The target is ribosomal protein S18-alanine N-acetyltransferase from Actinomycetota, and the binder is a nanobody of 113 residues. All structures and binding effects described here are computed, and none has been measured.

Target sequence: MRKKHLEQVLEIERRAYPNPWSRSVFESELSQGITRSYIVALDGRAVVGYCGALYVIDEAHVTNIAVDPDWQRMHIGTRLLSGMVRRAWTRQIQAVTLEVRVSNFKAQRLYQKFGFQPAGVRKGYYQENNEDALIMWAYDIDSSEYHERVQGIEAQAGIVIESGRRRRHLWG

Starting nanobody: DVQLQASGGGSVQAGGSLRLSCVASQNVFSTSQSGWYRQVPGSQRERVALIYGDGTIYAGSVEGRFTISRDNAKNSIYLQMNNLKPEDSAVYYCRAFADRSYWGQGTQVTVSS

Modelled complex:
């Protein structure tokens, strides 16, 4: 995620959340790249989803994950979560946690596919409707078994990881 | 506010056994995933064993030698460590994955050849 994406990210944010983050909050998060990571999913030039995480020691705490309601295509959530996990691997993260609405069964099934398991409930966490949050953890993301899980999910979703291309070096 | 207290570390000769205990101040182990990690100075804490729902996971280096167990009546988890090797020497930490991550203060295990 870069500043050029924020207009479209904010459009999704306003539609996805009852209390959306402001532009200044996103800009503050982007300026803290050591302890934060934010990614976008693109369809051509269009931002179709985004997610972010805070890194704390060996943990990643997902701050937001959203898909454009007009682009509710199969695999956008999978692409985002896969990308987030791959970012977490470069930071030697061993566990990931998130909160999800207890009524959001689609998201919960996606997280369970990625090895997240329930670990508790925060009562009335979502203030607009007093809805509970389910707390979930994936606690073995650094294992070889988990790497194979993610690769299998990506293959089933048709996600291609283009890692064999030569990278441009700015400093030599 | 959950507190975890690890104990049962000590010095043992290679091939020996130790049993680690972790007691929680609240009933956290019956409803959360938990386990044991270890740390050698200068390294990241590494996962040794986890217990969750109906299952357990072990690091490959300890599989077959270590057994994690849980006693919900005592708010405790245990690590039975058999056939100990010098490379098992570390500070061992218990951990619970609940509303947030909770850590014990650690217990030293030293295995001499």
């Amino acid at each position: 995620m870069r500043k050029k994406h924020l207009e479209q990210v904010l459009e999704i944010e306003r539609r996805a959340y009852p209390n959306p983050w402001s532009r200044s909050v996103f800009e503050s998060e982007l300026s803290q790249g050591i302890t934060r990571s934010y990614i976008v999913a693109l369809d051509g030039r269009a931002v179709v989803g985004y997610c972010g995480a805070l890194y704390v020691i060996d943990e990643a705490h997902v701050t937001n994950i959203a898909v454009d309601p007009d682009w509710q295509r199969m695999h956008i959530g999978t692409r985002l979560l896969s990308g987030m996990v791959r970012r977490a691997w470069t930071r030697q993260i061993q566990a990931v946690t998130l909160e999800v609405r207890v009524s959001n069964f689609k998201a919960q099934r996606l997280y369970q596919k990625f090895g997240f398991q329930p670990a508790g409930v925060r009562k009335g966490y979502y203030q607009e409707n007093n809805e509970d949050a389910l707390i979930m953890w994936a606690y073995d993301i650094d294992s070889s078994e988990y790497h194979e899980r993610v690769q299998g999910i990506e293959a089933q979703a048709g996600i291609v990881i283009e890692s064999g291309r030569r990278r441009r070096h700015l400093w030599g | 506010d959950v507190q975890l207290q690890a104990s049962g570390g000590g010095s043992v000769q290679a091939g020996g056994s130790l049993r680690l205990s972790c007691v929680a101040s609240q009933n956290v182990f019956s409803t959360s995933q938990s386990g044991w990690y270890r740390q050698v100075p200068g390294s990241q804490r590494e996962r040794v064993a986890l217990i969750y729902g109906d299952g357990t996971i072990y690091a490959g280096s300890v599989e077959g030698r270590f057994t994690i167990s849980r006693d919900n009546a005592k708010n405790s988890i245990y690590l039975q460590m058999n056939n100990l090797k010098p490379e098992d020497s570390a500070v061992y930490y218990c951990r619970a994955f609940a509303d947030r991550s909770y850590w014990g203060q650690g217990t030293q295990v030293t295995v001499s050849s």

Residues are numbered sequentially along each chain, not by an antibody scheme. In the starting model, the nanobody's CDR3 loop lies against the target's Trp137 and reaches Asp58, Glu59 and Arg122. CDR1 and CDR2 meet the target around Gln117, Pro118 and Tyr139, while the framework touches Gln92, Gln94, Asp140 and Asp142. Each variant makes its swaps in the current lead, the best design so far, and is compared with it.

## Variant 1

In the binder's CDR3, Ala98 hydrogen-bonds through its backbone to the target's Trp137, while Ser101 hydrogen-bonds to Glu59 and rests against Trp137. What does Ala98Val + Ser101Lys do?

Result: The pair ranks lower, and the prediction finds no reliable pose. Lysine might seem a good match for acidic Glu59, but either larger side chain could crowd the loop.

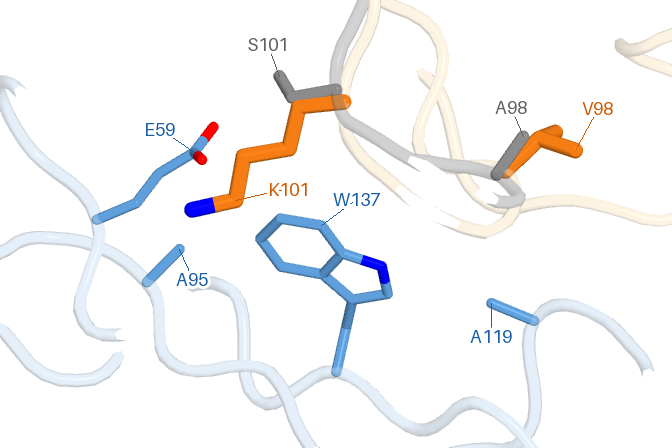
Ala98Val + Ser101Lys overlaid on the lead's pose, with old side chains gray, new ones orange and the target's Glu59, Ala95, Ala119 and Trp137 blue. Here and below, any dashes link polar atoms that lie close in one sampled model; a bond that most other predictions lack is treated as absent in the text.

## Variant 2

Ser101Tyr keeps a hydroxyl where the binder meets the target's Glu59 and Trp137, but mounts it on an aromatic ring. How does it fare?

Result: It is predicted to diminish binding, and its placement is uncertain. Tyrosine holds its hydroxyl much farther from the backbone, probably too far to replace serine's bond.

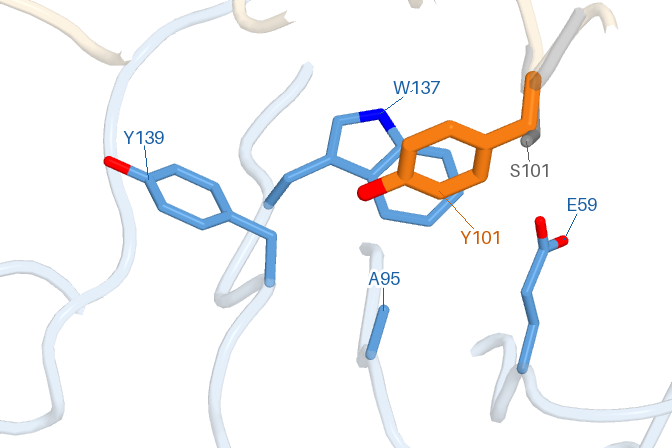
Ser101Tyr overlaid on the lead's pose, near the target's Glu59, Trp137 and Tyr139.

## Variant 3

The binder's Gln33, in CDR1, hydrogen-bonds to the backbone of the target's Pro118 and leans on Tyr139. Ala98 has its backbone bond to Trp137. What follows from Gln33Trp + Ala98His?

Result: This variant comes out behind in the prediction, without a dependable pose. Tryptophan may be too bulky beside Tyr139, although the two swaps cannot be judged separately.

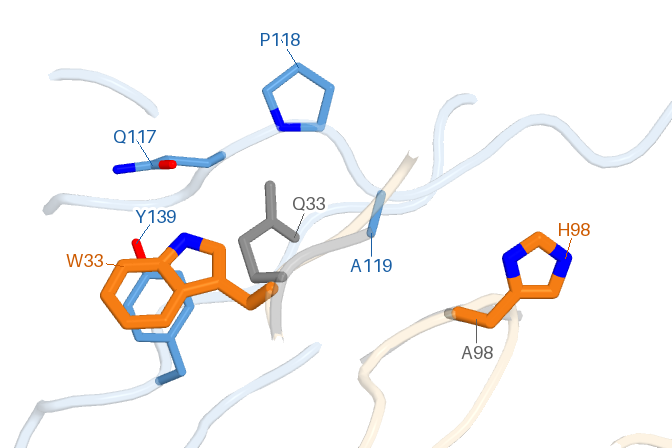
Gln33Trp + Ala98His overlaid on the lead's pose, with the target's Gln117, Pro118, Ala119 and Tyr139.

## Variant 4

Gly55, in the binder's CDR2, has no lasting contact with the target, whereas Ala98 bonds to the target's Trp137. Where does Gly55Lys + Ala98His rank?

Result: It ranks lower. The model cannot place the nanobody with confidence, so there are no contacts to explain why.

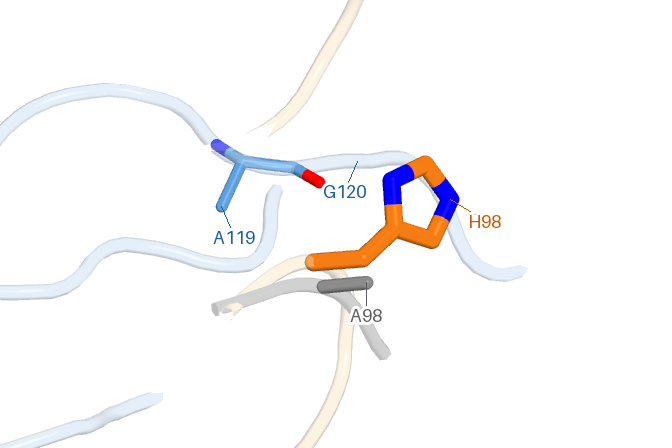
Ala98His overlaid on the lead's pose, beside the target's Ala119 and Gly120.

## Variant 5

In the binder's CDR3, Phe97 lies against the target's Trp137 and Tyr139, and the backbone of Asp99 hydrogen-bonds to Arg122. What is the effect of Phe97Met + Asp99Ile?

Result: The combination is predicted to be harmful, and no convincing pose emerges. Isoleucine removes a negative charge near the target's arginine and may alter the loop's shape, but either swap could be responsible.

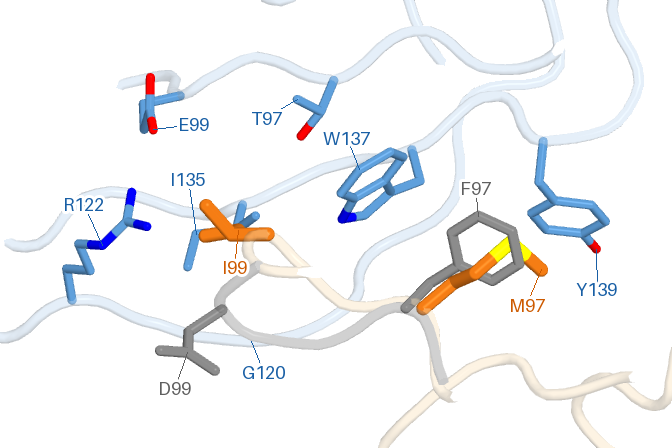
Phe97Met + Asp99Ile overlaid on the lead's pose, with the target's Arg122, Ile135, Trp137 and Tyr139.

## Variant 6

Phe97Tyr + Asp99Glu adds a hydroxyl to the binder's ring against Trp137 and Tyr139, and lengthens the acidic residue whose backbone meets the target's Arg122. How does it compare?

Result: It comes out behind in the prediction, with an unreliable pose. Both swaps are conservative, so at least one of these positions may be sensitive to added length.

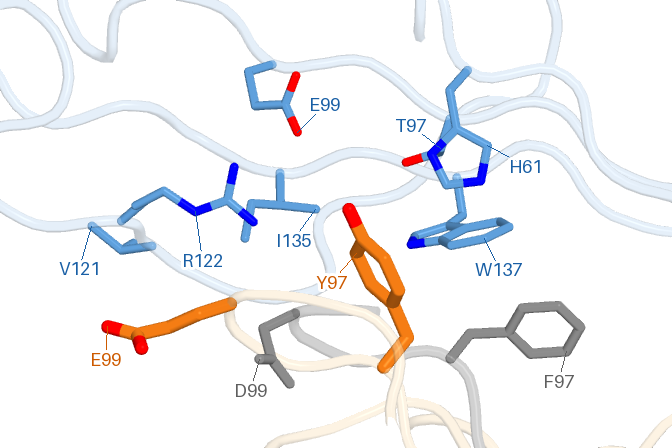
Phe97Tyr + Asp99Glu, with the target's His61, Arg122, Ile135 and Trp137.

## Variant 7

The binder's Ser101 hydrogen-bonds to the target's Glu59 and touches Trp137. What happens when Ser101Arg puts a long, positively charged side chain there?

Result: Predicted binding diminishes, and the pose is in doubt. Together with the tyrosine variant, this suggests that small size matters more here than a complementary charge.

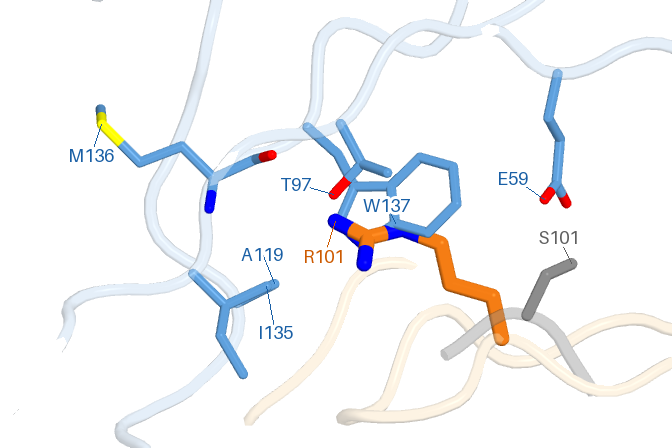
Ser101Arg overlaid on the lead's pose, near the target's Glu59, Ile135 and Trp137.

## Variant 8

Ile57, in the binder's CDR2, only grazes the target's Tyr139 and Asp140, while Asp99 makes its backbone bond to Arg122. What does Ile57Trp + Asp99Gln bring?

Result: The variant ranks lower and has no trustworthy pose. Every variant replacing Asp99 has fallen behind, hinting that aspartate suits the loop, though each also carried another swap.

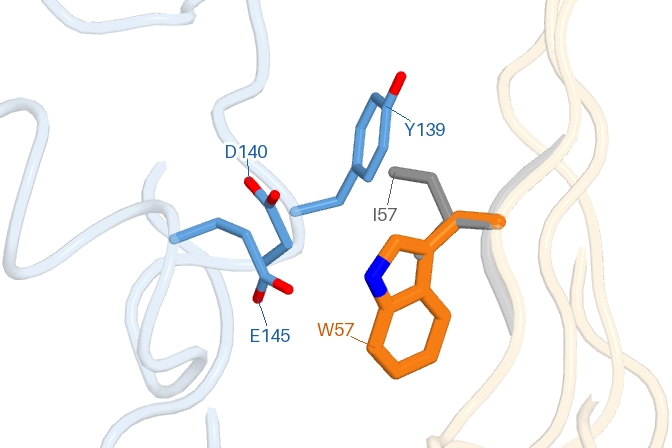
Ile57Trp overlaid on the lead's pose, near the target's Tyr139, Asp140 and Glu145.

## Variant 9

At the base of the binder's CDR3, Arg95 forms salt bridges with the target's Asp58 and Glu59. How does Arg95Tyr perform?

Result: The swap is predicted to be harmful, leaving the nanobody's position uncertain. Neutral tyrosine cannot form salt bridges, so this acidic pair probably needs a positive partner.

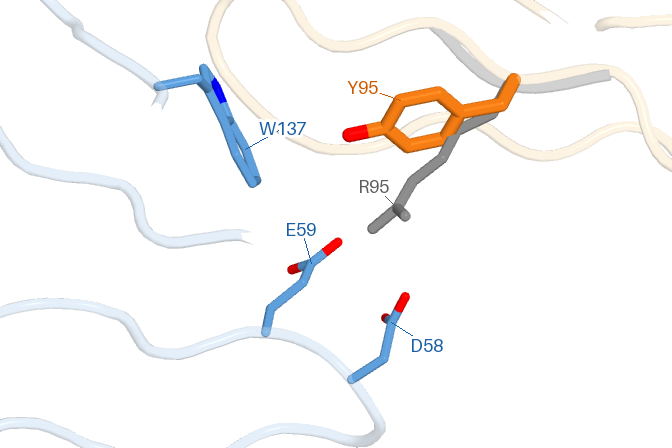
Arg95Tyr overlaid on the lead's pose, with the target's Asp58, Glu59 and Trp137.

## Variant 10

Gln33Gly + Gly55Lys removes the binder side chain that meets the target's Pro118 and Tyr139, and adds one at a CDR2 position with no stable contact. What is the outcome?

Result: The pair comes out far ahead in the prediction and becomes the current lead. Gly33 now hydrogen-bonds through its backbone to Tyr139, while Lys55 finds no consistent partner. The binder's Ser32 settles against Ala119, and Phe97 gains a backbone bond to Trp137. In exchange, the binder's Arg45 loses its bond to Gln94, Arg47 leaves Asp140, and Ser101 leaves Trp137.

Removing the glutamine side chain may let the two backbones approach more closely, and lysine may suit the nearby acidic surface. Neither swap is tested alone, so they share the credit.

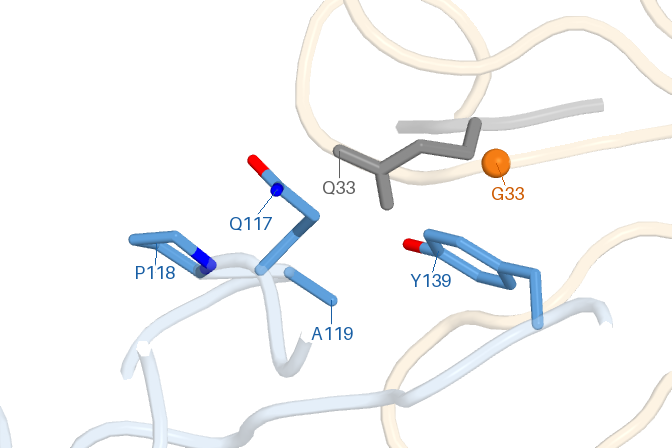
Gln33Gly, with the target's Gln117, Pro118, Ala119 and Tyr139.

## Variant 11

The binder's Phe97 now bonds to the target's Trp137 through its backbone and lies against both Trp137 and Tyr139. Arg100, also in CDR3, just brushes Trp137. What does Phe97Asp + Arg100Lys do?

Result: It ranks far lower, with no credible pose. Placing a short, charged aspartate against aromatic rings is the likelier cause, though the lysine may contribute.

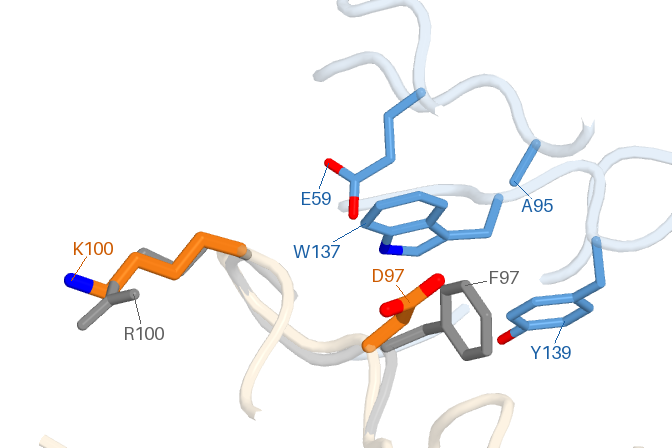
Phe97Asp + Arg100Lys overlaid on the lead's pose, near the target's Glu59, Trp137 and Tyr139.

## Variant 12

In the current lead, Ile57 rests on the target's Asp140, and Phe97 covers Trp137 and Tyr139. How does Ile57Tyr + Phe97Val fare?

Result: The prediction puts it far behind and cannot settle on a pose. Valine may be too short to cover both rings, and tyrosine may fit poorly beside Asp140.

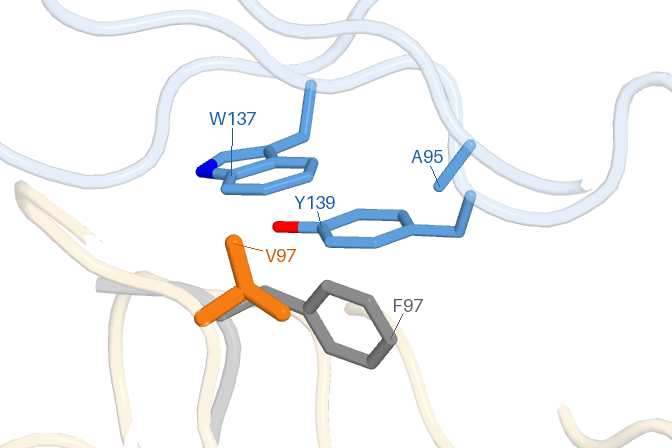
Phe97Val overlaid on the lead's pose, with the target's Ala95, Trp137 and Tyr139.

## Variant 13

The binder's Phe97 and Ala98 both make backbone bonds to the target's Trp137, and the phenylalanine ring touches Trp137 and Tyr139. What is the effect of Phe97Met + Ala98His?

Result: The pair is predicted to boost binding and is carried into the current lead. Met97 still lies against both rings, but its backbone bond now goes to Tyr139. His98 keeps the bond to Trp137 and adds one to the backbone of Ala119. The binder's Arg95 also presses against Glu59, while Ser32 loses touch with Ala119.

Flexible methionine may mold to the rings while histidine reaches a partner that alanine cannot. Both swaps appeared earlier in lower-ranking variants, so their value seems to depend on the surrounding residues.

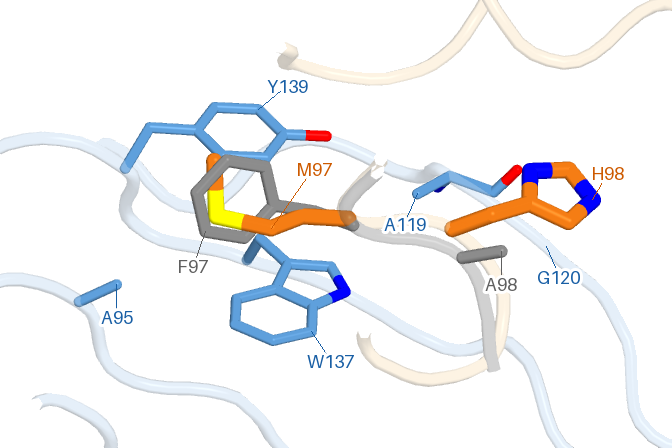
Phe97Met + Ala98His, with the target's Ala119, Gly120, Trp137 and Tyr139.

## Variant 14

In this lead, the binder's Ser101 touches only the target's Glu59, through a hydrogen bond. What does Ser101Arg do in this setting?

Result: Predicted binding diminishes sharply, and no firm pose is found. Even with the neighboring residues changed, the position seems to lack room for arginine.

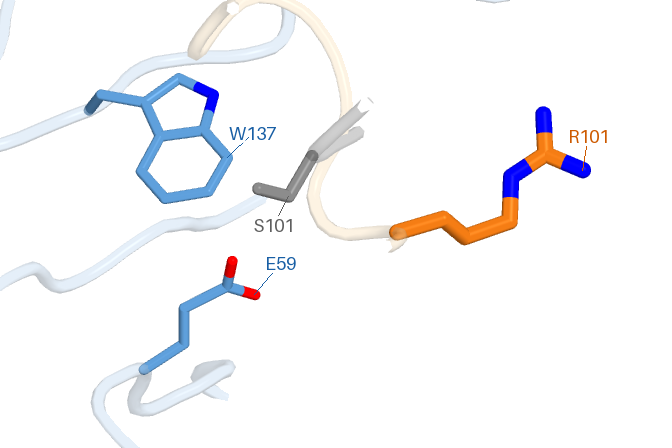
Ser101Arg overlaid on the lead's pose, beside the target's Glu59 and Trp137.

## Variant 15

The binder's Ile57 is a hydrophobic CDR2 residue lying against the target's Asp140. How does Ile57Lys compare?

Result: This swap is predicted to be helpful and joins the current lead. Lys57 forms salt bridges with Asp140 and Glu145 and lies along Asp140 and Trp171. The binder's Arg47 and Leu50 also meet Trp171, with Leu50 giving up Tyr139.

Lysine probably suits this spot because its charged tip pairs with the acids while its hydrocarbon stem covers the tryptophan. The aromatic residues tried here offered no such charge.

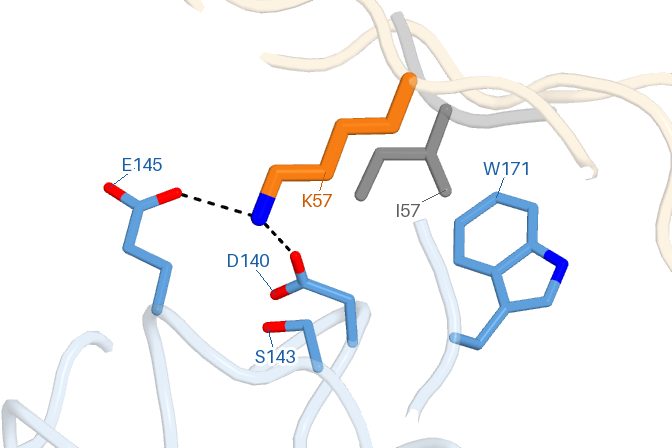
Ile57Lys, with the target's Asp140, Ser143, Glu145 and Trp171.

## Variant 16

The binder's Met97 lies against the target's Trp137 and Tyr139, with a backbone bond to the latter. What follows from Met97Val?

Result: It ranks far lower, and its pose is unreliable. Tested alone, this swap suggests that being hydrophobic is not enough: short, branched valine probably cannot span both rings.

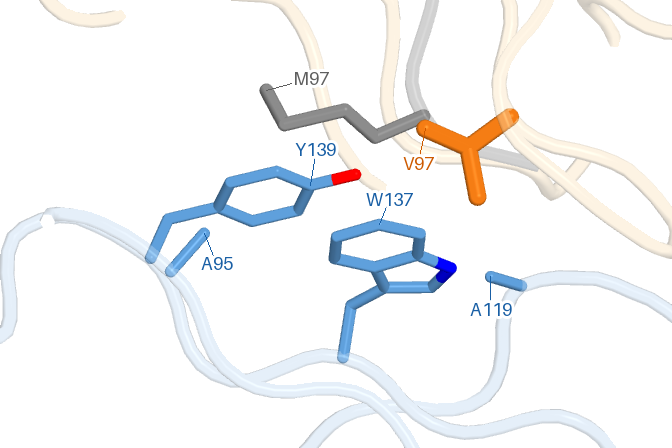
Met97Val overlaid on the lead's pose, with the target's Ala95, Ala119, Trp137 and Tyr139.

## The overall best design

The best design is variant 15, carrying Gln33Gly + Gly55Lys + Ile57Lys + Phe97Met + Ala98His. It ranks far higher than the starting nanobody, and its interface is predicted with confidence.

Final sequence: DVQLQASGGGSVQAGGSLRLSCVASQNVFSTSGSGWYRQVPGSQRERVALIYGDKTKYAGSVEGRFTISRDNAKNSIYLQMNNLKPEDSAVYYCRAMHDRSYWGQGTQVTVSS

In this model, the binder's Lys55 forms a salt bridge with Glu145, although it also sits near the like-charged Arg149. The binder's Thr31 bonds to the backbone of Ala119, Tyr52 touches Tyr139 and bonds to Asp140, and Arg47 retains its salt bridge with Asp142.

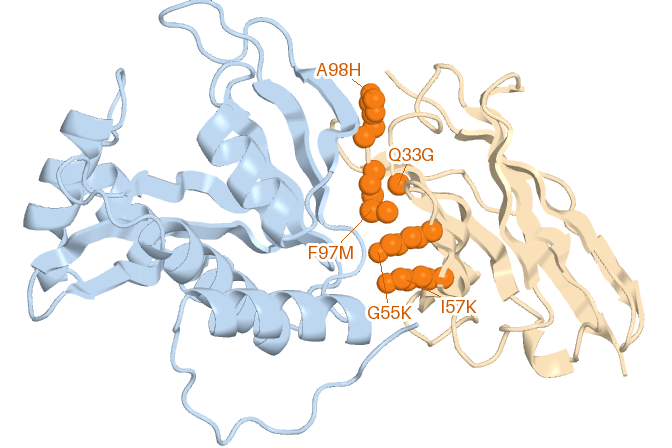
The whole final complex, with the target pale blue, the binder pale orange and side chains that differ from the start as orange spheres.

## What this target wants

The predictions favor a binder that lies close against the target's Trp137 and Tyr139, held by backbone hydrogen bonds. At binder position 97 they favor a sizeable hydrophobic side chain, methionine or phenylalanine. Glycine at 33 and histidine at 98 accompany predicted gains, each as part of a pair of swaps.

Around this center, they favor positive charges facing the target's acids: Arg95 at Asp58 and Glu59, Lys57 at Asp140 and Glu145, and, with less direct support, Lys55 at Glu145 and Arg47 at Asp142. Position 101 appears to need a small hydrogen-bonding residue such as serine, despite the neighboring acid.

The predictions argue against large side chains at 101, valine at 97 and losing the charge at 95. On weaker evidence from paired swaps, they also disfavor aspartate or tyrosine at 97, aromatic rings at 33 or 57, and replacing Asp99.